Client: How does an antibody grip a surface where acidic side chains, which favor water, lie among exposed hydrophobic ones? My target is a DUF7668 domain-containing protein from Maribacter.

Target sequence: MIDNDMHQLAYNLNNELLDYINHRNLNKLNSNYGITSAMFEEIEEVINDVGVDLKKVGLKIKGGKLLDIWEFDELNGYGVEVDLITINGERTDLTLITELDKVGEGYKLEYRQLGVM

Starting antibody Fv: VH: QVQLVQSGAEVKKPGASVKVSCKASGYRLSTYVISWVRQAPGQGIEWMGWIKQLDGETNYAQKVQGRVTMTTDRSTSTAYMDLRSLRSDDTAVYYCARSFQLGGDRFPPIGGLDVWGQGTTVTVSS VL: DVVMTQSPLSLPVTLGQPASISCRSSQSLDTGKRPGRLNWFQQRPGQSPRRLIYKTDRLLSGVPDRFSGSGSGTDFTLKISRVEAEDVGFYYCMQGVQSSPTFGGGTKVEIK

Predicted starting complex, target first:
């Protein structure tokens, strides 16, 4: 059972990740999420494939709380799927896939994949 | 522009094999798998399996396990589906389609099938 | 395998009227910890299938707003609020989160 605190944490961290993506903050992408410049080039290409030019328009989470979160069977974290739209509200068909991994007493968000589900 | 282009129609005898190709373009291969499905005349759609385009890992439907081999050639961005020991009930249109790839066994491939090839008609008759 | 059963098999509809297609799975697509995921596809005559909806109710880009999806557990519905001539064809549901993906048998939408 997923409570509101876990949903809010997932939302906040995925929002932060998107902010770094939107602004091409390569330093924070790397230091906070382990996203290298090569991985970011892949991310940009996937975004371009759906017709979004990240330099012109950013991405945001669709509908505030429209993310799916579930606990892994190993009980060591959570899978997160986040539907994306443009900041202008246009459908992108993109899903951002991340994990909340248990680290000590807290959680760390890990980027896994971006694509059309 | 994302595109999947398949090889042309095939006519085969029972007991033969068929190999269908699917050339992918316009996207990064590491993000997706290629799924293969078929649609017999007047019938619905049956999933046959998928292959990861990057490393060649496969997952086959139980119904065709042992008769199908899926491969990929990264240098040409082409996936192949080889179906052996053909029977008349293998007559169908065979499609390749792109599916979103997930890492590890926590996130199995989601059967999205968002881009489809044009189809390859395989007719098996005596 | 999860069996997907669609009804009706044939759905004649007057232009401008609503259409509703049912899809039922043999077991819950809600795997206890994850919401069920159902896709809907349209196949126009002579064409490859085209995905309309993923994750039960999420429309893909380029899909008109007259299409909507709903459901949970074992029961799912695709609705067309006002059928247009271009909506003629076959519609398939597909589950993709259990073992092997499986498709419903299809529903033919036609103008009467």
């Amino acid at each position: 059972m997923i409570d509101n605190d876990m949903h809010q944490l997932a939302y906040n961290l995925n929002n932060e990740l998107l902010d770094y993506i939107n602004h091409r903050n390569l330093n924070k992408l790397n230091s906070n999420y382990g996203i290298t410049s090569a991985m970011f080039e892949e991310i940009e290409e996937v975004i371009n494939d759906v017709g979004v030019d990240l330099k012109k328009v950013g991405l945001k989470i669709k509908g505030g709380k429209l993310l799916d979160i579930w606990e892994f069977d190993e009980l060591n974290g959570y899978g997160v799927e986040v539907d994306l739209i443009t900041i202008n509200g246009e459908r992108t068909d993109l899903t951002l896939i991340t994990e909340l991994d248990k680290v000590g007493e807290g959680y760390k968000l890990e980027y896994r994949q971006l694509g059309v589900m | 522009q994302v595109q999947l282009v398949q090889s042309g129609a095939e006519v085969k005898k029972p007991g033969a094999s068929v190999k269908v190709s699917c050339k992918a373009s316009g996207y990064r291969l590491s993000t997706y798998v290629i799924s293969w499905v078929r649609q017999a005349p007047g019938q619905g759609i049956e999933w046959m399996g998928w292959i990861k385009q990057l490393d060649g890992e496969t997952n086959y439907a139980q119904k065709v396990q042992g008769r199908v081999t899926m491969t990929t050639d990264r240098s040409t961005s082409t996936a192949y589906m080889d179906l052996r020991s053909l029977r008349s009930d293998d007559t169908a249109v065979y499609y390749c389609a792109r599916s979103f790839q997930l890492g590890g066994d926590r996130f199995p491939p989601i059967g999205g099938l968002d881009v489809w090839g044009q189809g390859t008609t395989v007719t098996v008759s005596s | 395998d999860v069996v997907m059963t669609q009804s009706p098999l044939s759905l004649p509809v007057t232009l401008g009227q609503p259409a509703s297609i049912s899809c039922r799975s043999s077991q819950s697509l809600d795997t206890g910890k994850r919401p069920g995921r159902l896709n809907w596809f349209q196949q126009r005559p002579g064409q490859s299938p085209r995905r309309l909806i993923y994750k039960t109710d999420r429309l893909l880009s380029g899909v008109p707003d007259r299409f909507s999806g709903s459901g949970s557990g074992t029961d799912f519905t695709l609705k067309i609020s006002r059928v247009e001539a271009e909506d003629v064809g076959f519609y398939y549901c597909m589950q993709g989160v259990q073992s092997s993906p499986t498709f419903g048998g299809g529903t033919k939408v036609e103008i009467k």

Consultant: It has to cover the greasy parts while giving polar partners to the carboxylates it buries. Every structure and binding outcome here is a computational prediction, with nothing measured. Numbering is sequential along each chain. Antibody residues carry HC or LC, for heavy or light chain; the others belong to the target. Each mutant is compared with the parent, the best design so far.

Client: Would HC R28D likely compromise the hold on the target?

Consultant: Unlikely; the predicted hold stays about the same, so the parent remains. In CDR-H1, the arginine forms salt bridges with helix residues E42 and E45. Aspartate gives those up and puts a negative charge beside E45. That this costs so little suggests the bridges contribute little overall.

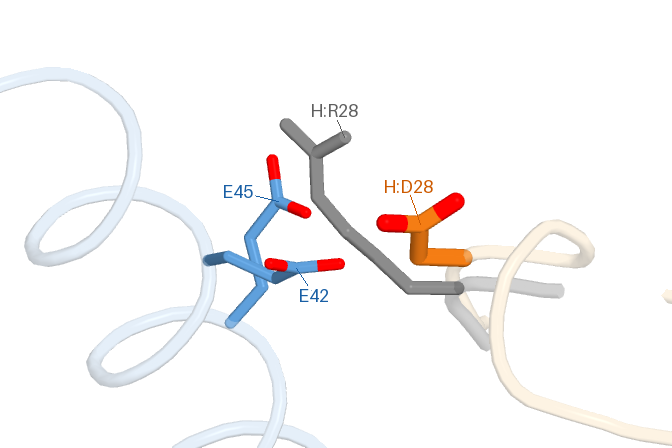
HC R28D near target E42 and E45, with the old side chain gray, the new one orange and target residues blue. In every panel, a dashed line is a polar contact in that particular model; the text goes by what most predictions agree on, which may be fewer bonds.

Client: In the model, does HC F100G tighten or loosen the complex?

Consultant: It loosens the modelled complex greatly. This CDR-H3 phenylalanine lies against I97 and the target's terminal stretch, Q113 through M117. Glycine keeps none of that, and the hydrogen bonds from HC Y32 and HC Q101 to the stretch also go. Removing the ring probably leaves a cavity and a floppier loop.

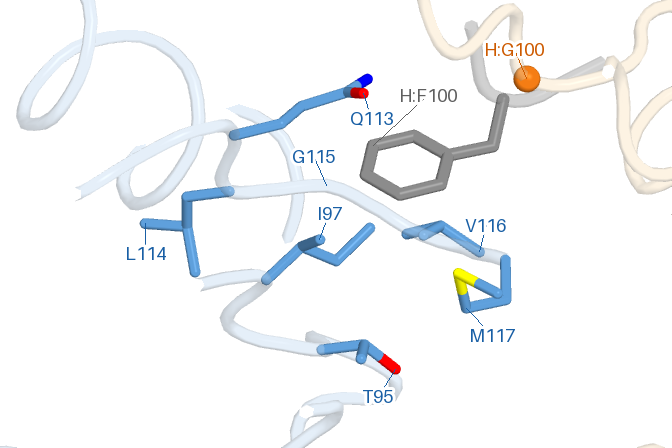
HC F100G with target I97 and Q113 through M117.

Client: Would you expect HC F100S to destabilise the complex?

Consultant: Yes, it is likely destabilised, though less severely than with glycine. Serine hydrogen-bonds to the V116 backbone, and HC L102 and LC Y54 pick up contact with M117. A small polar group apparently cannot make up for the lost hydrophobic bulk.

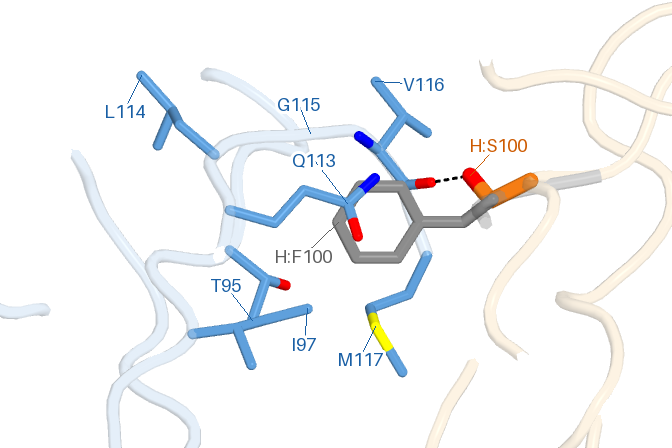
HC F100S with target I97 and Q113 through M117.

Client: Would the HC T31I mutant be preferred over the parent?

Consultant: No, the parent is predicted to bind better. The CDR-H1 threonine rests against Q113, with a backbone hydrogen bond between them. Isoleucine loses both interactions and only grazes V46 and L114, while HC F100 and HC L102 lose some packing. The larger, nonpolar side chain may fit this spot poorly.

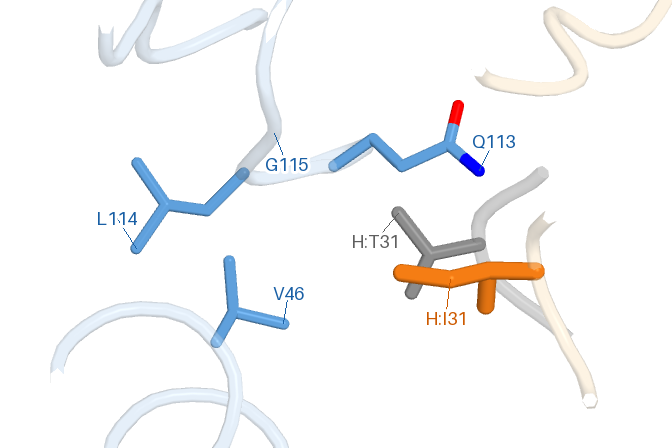
HC T31I near target V46, Q113, L114 and G115.

Client: Would HC R98N be a gain or a loss for binding?

Consultant: A predicted loss. The arginine, at the base of CDR-H3, only brushes V116, and asparagine makes no lasting contact. HC Y32 also loses its bond to V116, and HC F100 its contact with M117. Arginine here often braces the loop in antibodies, so the effect may be indirect.

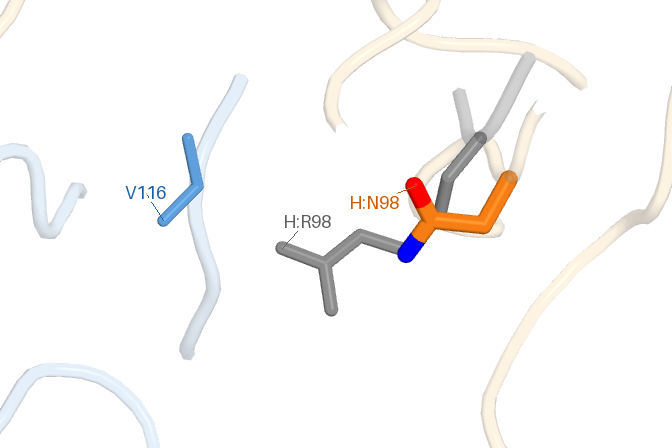
HC R98N near target V116.

Client: Is LC K55I tolerated without loss of affinity?

Consultant: No, predicted affinity falls. The CDR-L2 lysine forms salt bridges with D68, E81 and D83, an acidic cluster on the target's strands. Isoleucine touches M117 instead, and the antibody settles into a different position. New heavy-chain contacts do not compensate, probably because the clustered carboxylates have lost a central countercharge.

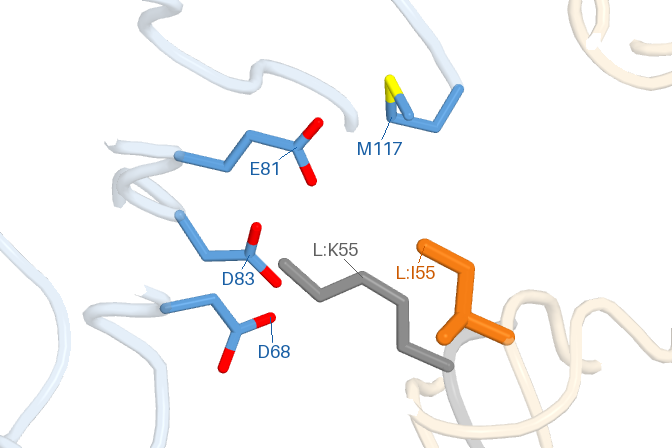
LC K55I with target D68, E81, D83 and M117.

Client: Would LC Y54G likely compromise the hold?

Consultant: Yes, it likely weakens it. This framework tyrosine has only glancing contact with D83 and T95, and glycine has none. Salt bridges appear from LC K33 to E71 and LC R37 to D68, while HC R106 loses its bridge to E74. The ring may support the neighboring loops more than it grips the target.

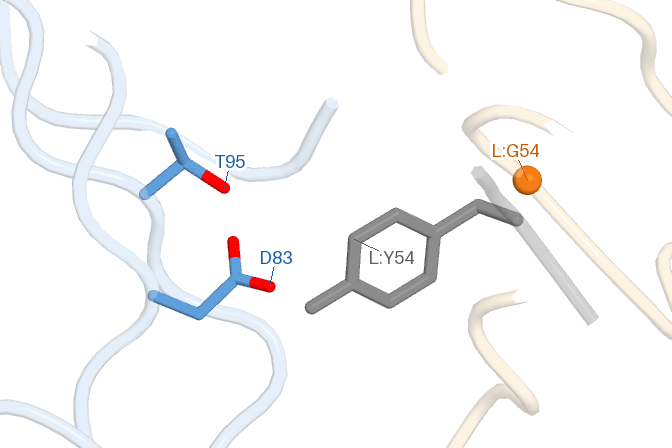
LC Y54G near target D83 and T95.

Client: Does HC P109I tighten or loosen the modelled complex?

Consultant: It loosens it. Neither residue makes a persistent target contact, so direct interactions don't explain this. Proline restricts the backbone and may hold CDR-H3 in shape, which would fit the loss of the HC R106 bridge to E74. The backbone bond from LC L60 to R91 also disappears.

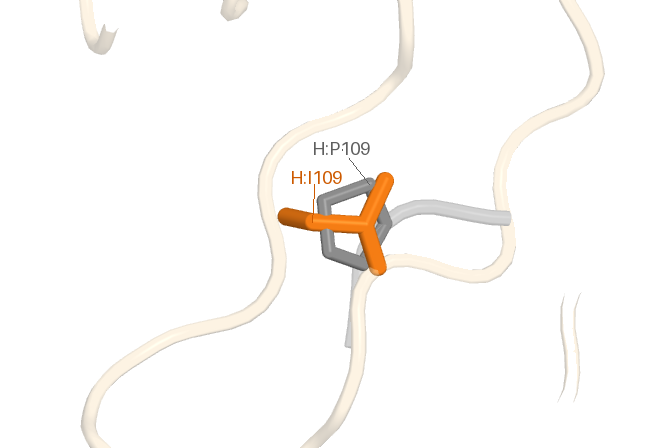
HC P109I, with no target residue close enough to be drawn.

Client: Would you expect LC K33Y to destabilise the complex?

Consultant: No, stability likely stays about the same, and the replacement is not kept. The CDR-L1 lysine skims the region from W70 to L75. Tyrosine lies against W70, F72 and D73 and makes a backbone hydrogen bond with W70. The added contact brings no clear benefit, perhaps because it is offset by losing a positive charge near acidic residues.

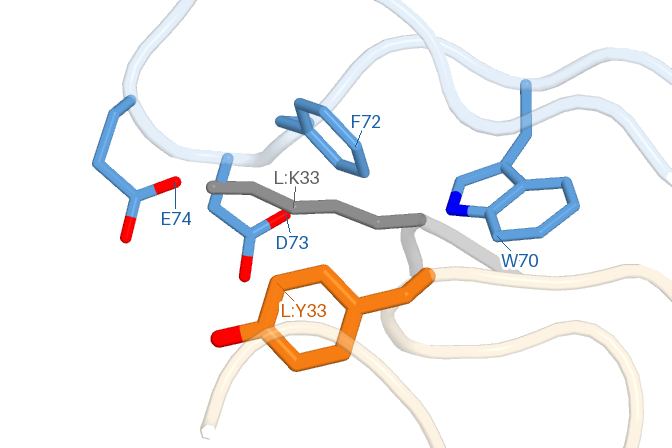
LC K33Y near target W70, F72, D73 and E74, with the old binder laid onto the new pose.

Client: Would HC R28T be preferred over the parent?

Consultant: Yes, it is predicted to bind better and becomes the parent. The salt bridges to E42 and E45 go, but threonine nestles against E42 and V46 and hydrogen-bonds to D49 through both side chain and backbone. Since aspartate brings no gain here, shortening alone seems insufficient. Threonine's methyl and hydroxyl probably suit a helix face that pairs a valine with a carboxylate.

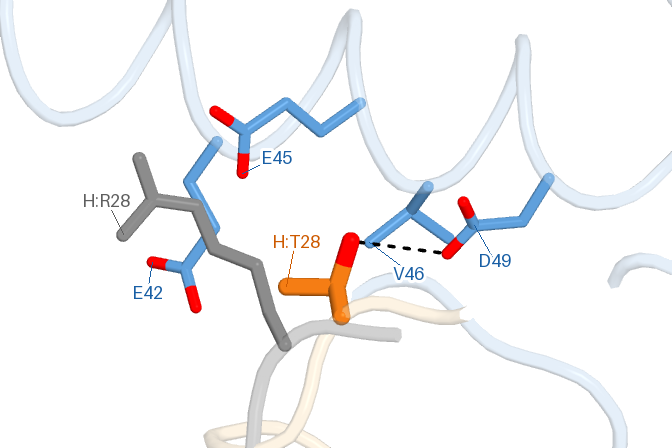
HC R28T with target E42, E45, V46 and D49.

Client: On that parent, would LC R37Y be a gain or a loss?

Consultant: A predicted gain, and it is carried forward. In CDR-L1, arginine forms a salt bridge with E81 and touches M117. Tyrosine hydrogen-bonds to E81 and lies against both residues, although HC T31 loses its backbone bond to Q113. A rigid ring tipped with a hydroxyl plausibly serves methionine and glutamate together, and is less costly to bury than a charge.

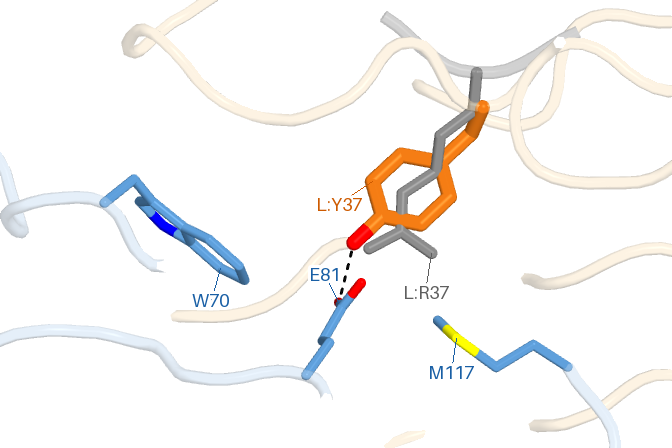
LC R37Y with target W70, E81 and M117.

Client: Is HC G104S tolerated without loss of affinity?

Consultant: Yes, with predicted affinity essentially unchanged, so the parent keeps glycine. That CDR-H3 glycine has no regular partner on the target, whereas serine hydrogen-bonds to E99. The new bond may do little more than replace one with water.

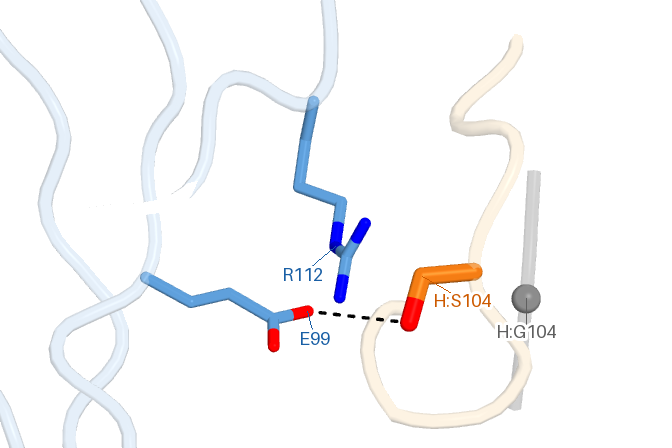
HC G104S near target E99 and R112.

Client: With HC R28T and LC R37Y in place, would HC R98N likely compromise the hold?

Consultant: Yes, the predicted hold weakens again. The faint contact with V116 vanishes, and CDR-H1 changes partners: HC Y32 gains a bond to D49, but HC T28 loses its side-chain bond to D49 and its contact with V46, and HC S30 lets go of E42. This again suggests that the arginine organizes the loops around it.

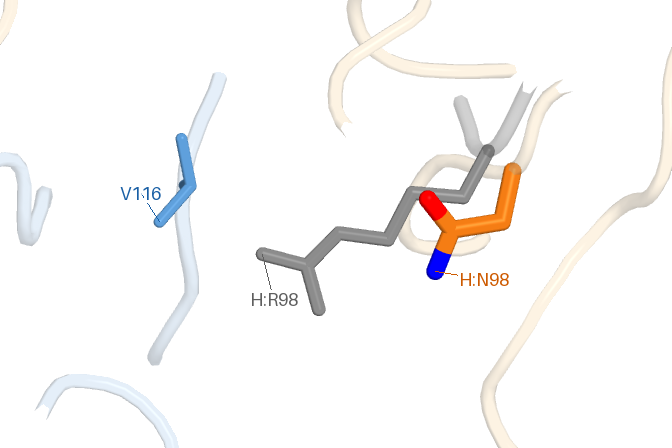
HC R98N on the updated parent, near target V116.

Client: In the model, does HC F100L tighten or loosen the complex?

Consultant: It tightens the modelled complex, making this mutant the parent. Leucine gives up the ring's contacts with I97 and L114 but keeps Q113, G115, V116 and M117. Meanwhile HC T28 gains contact with E45, and HC T31 with V46. Taken with glycine and serine, this suggests the position needs hydrophobic bulk, and that leucine's shape lets CDR-H1 sit closer to the helix.

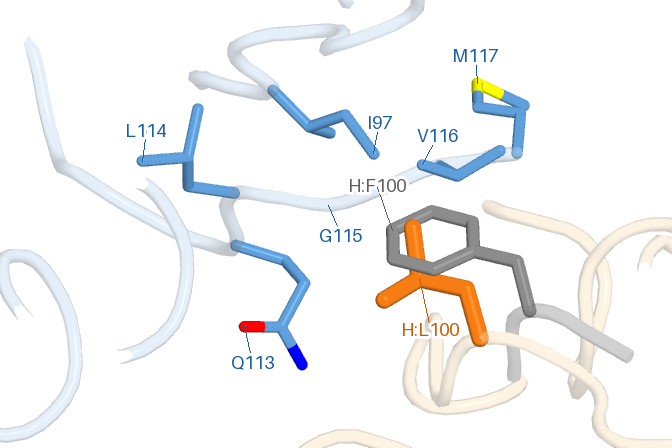
HC F100L with target I97 and Q113 through M117.

Client: Would you expect LC L60A to destabilise the complex?

Consultant: No, stability is likely much the same, and leucine stays. In CDR-L2 it touches D93 and makes a backbone hydrogen bond with R91. Alanine only grazes R91, and LC Y54 loses a bond to D83. These contacts appear dispensable, though why is unclear.

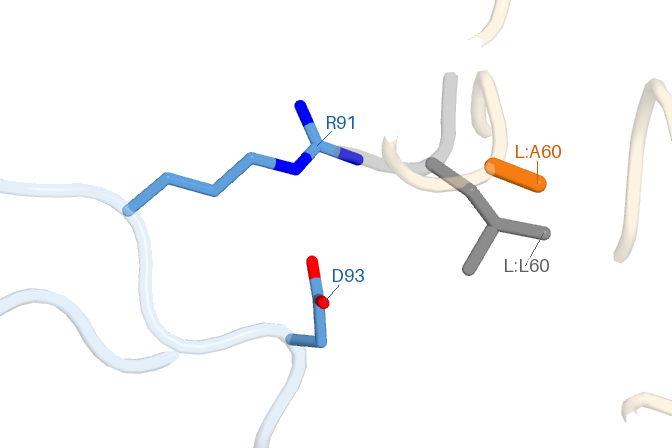
LC L60A near target R91 and D93.

Client: Would HC G26N be preferred over the parent?

Consultant: No; neither is predicted to bind noticeably better, so the parent stands. The CDR-H1 glycine hardly reaches D49. Asparagine touches it and hydrogen-bonds to it, and HC V2 also makes contact, but HC T28 loses its bonds to that same aspartate. It looks like an even exchange of partners.

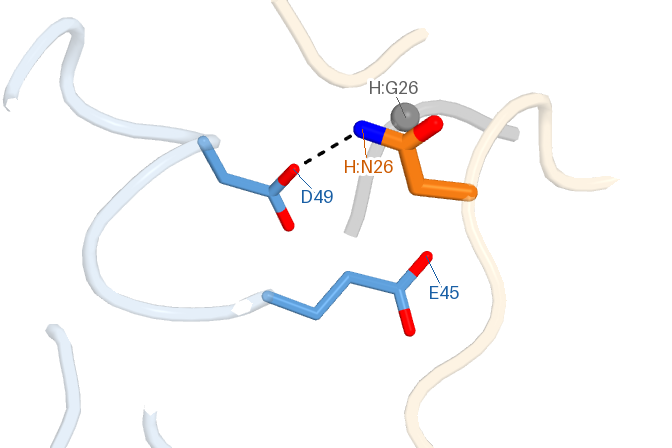
HC G26N near target E45 and D49, with the old binder laid onto the new pose.

Client: Which design is best overall, and what does this target want?

Consultant: The best carries HC R28T/F100L and LC R37Y. It is predicted to bind far better than the starting antibody, with a confidently modelled interface.

Final sequence: VH: QVQLVQSGAEVKKPGASVKVSCKASGYTLSTYVISWVRQAPGQGIEWMGWIKQLDGETNYAQKVQGRVTMTTDRSTSTAYMDLRSLRSDDTAVYYCARSLQLGGDRFPPIGGLDVWGQGTTVTVSS VL: DVVMTQSPLSLPVTLGQPASISCRSSQSLDTGKRPGYLNWFQQRPGQSPRRLIYKTDRLLSGVPDRFSGSGSGTDFTLKISRVEAEDVGFYYCMQGVQSSPTFGGGTKVEIK

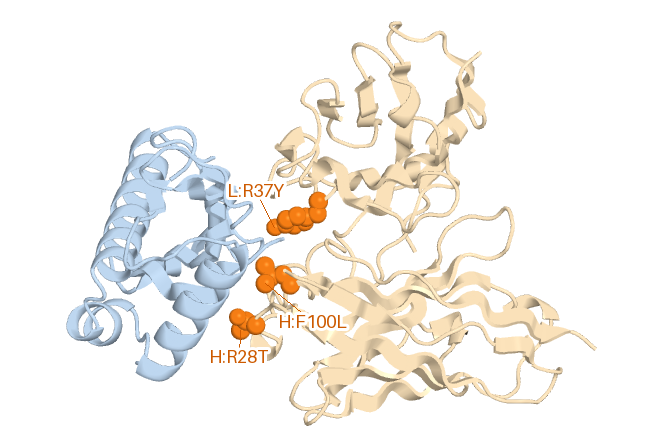
The whole final complex, with the target pale blue, the binder pale orange and side chains that differ from the start as orange spheres.

Consultant: The predictions favor a hydrophobic side chain at HC 100 against Q113 through M117, with leucine the best of those tried. They favor threonine at HC 28 for V46 and D49, and at HC 31 over isoleucine. On the light chain, they favor lysine at LC 55 facing the D68, E81 and D83 cluster, and tyrosine at LC 37 spanning E81 and M117.

The modelled interface also uses HC F107 against W70, F72 and I97, HC R106 with E99 and D101, and LC R58 with D68 and D83, though no mutant tests those positions directly.

The predictions argue against a tiny or small polar residue at HC 100, a hydrophobe at LC 55, and disturbing HC R98, HC P109 or LC Y54, which seem to matter beyond their direct contacts. Acidic as this target is, the models favor positive charge selectively: it suits the carboxylate cluster, while neutral side chains offering both packing and a hydrogen bond do better at HC 28 and LC 37, where an acid adjoins a hydrophobic residue.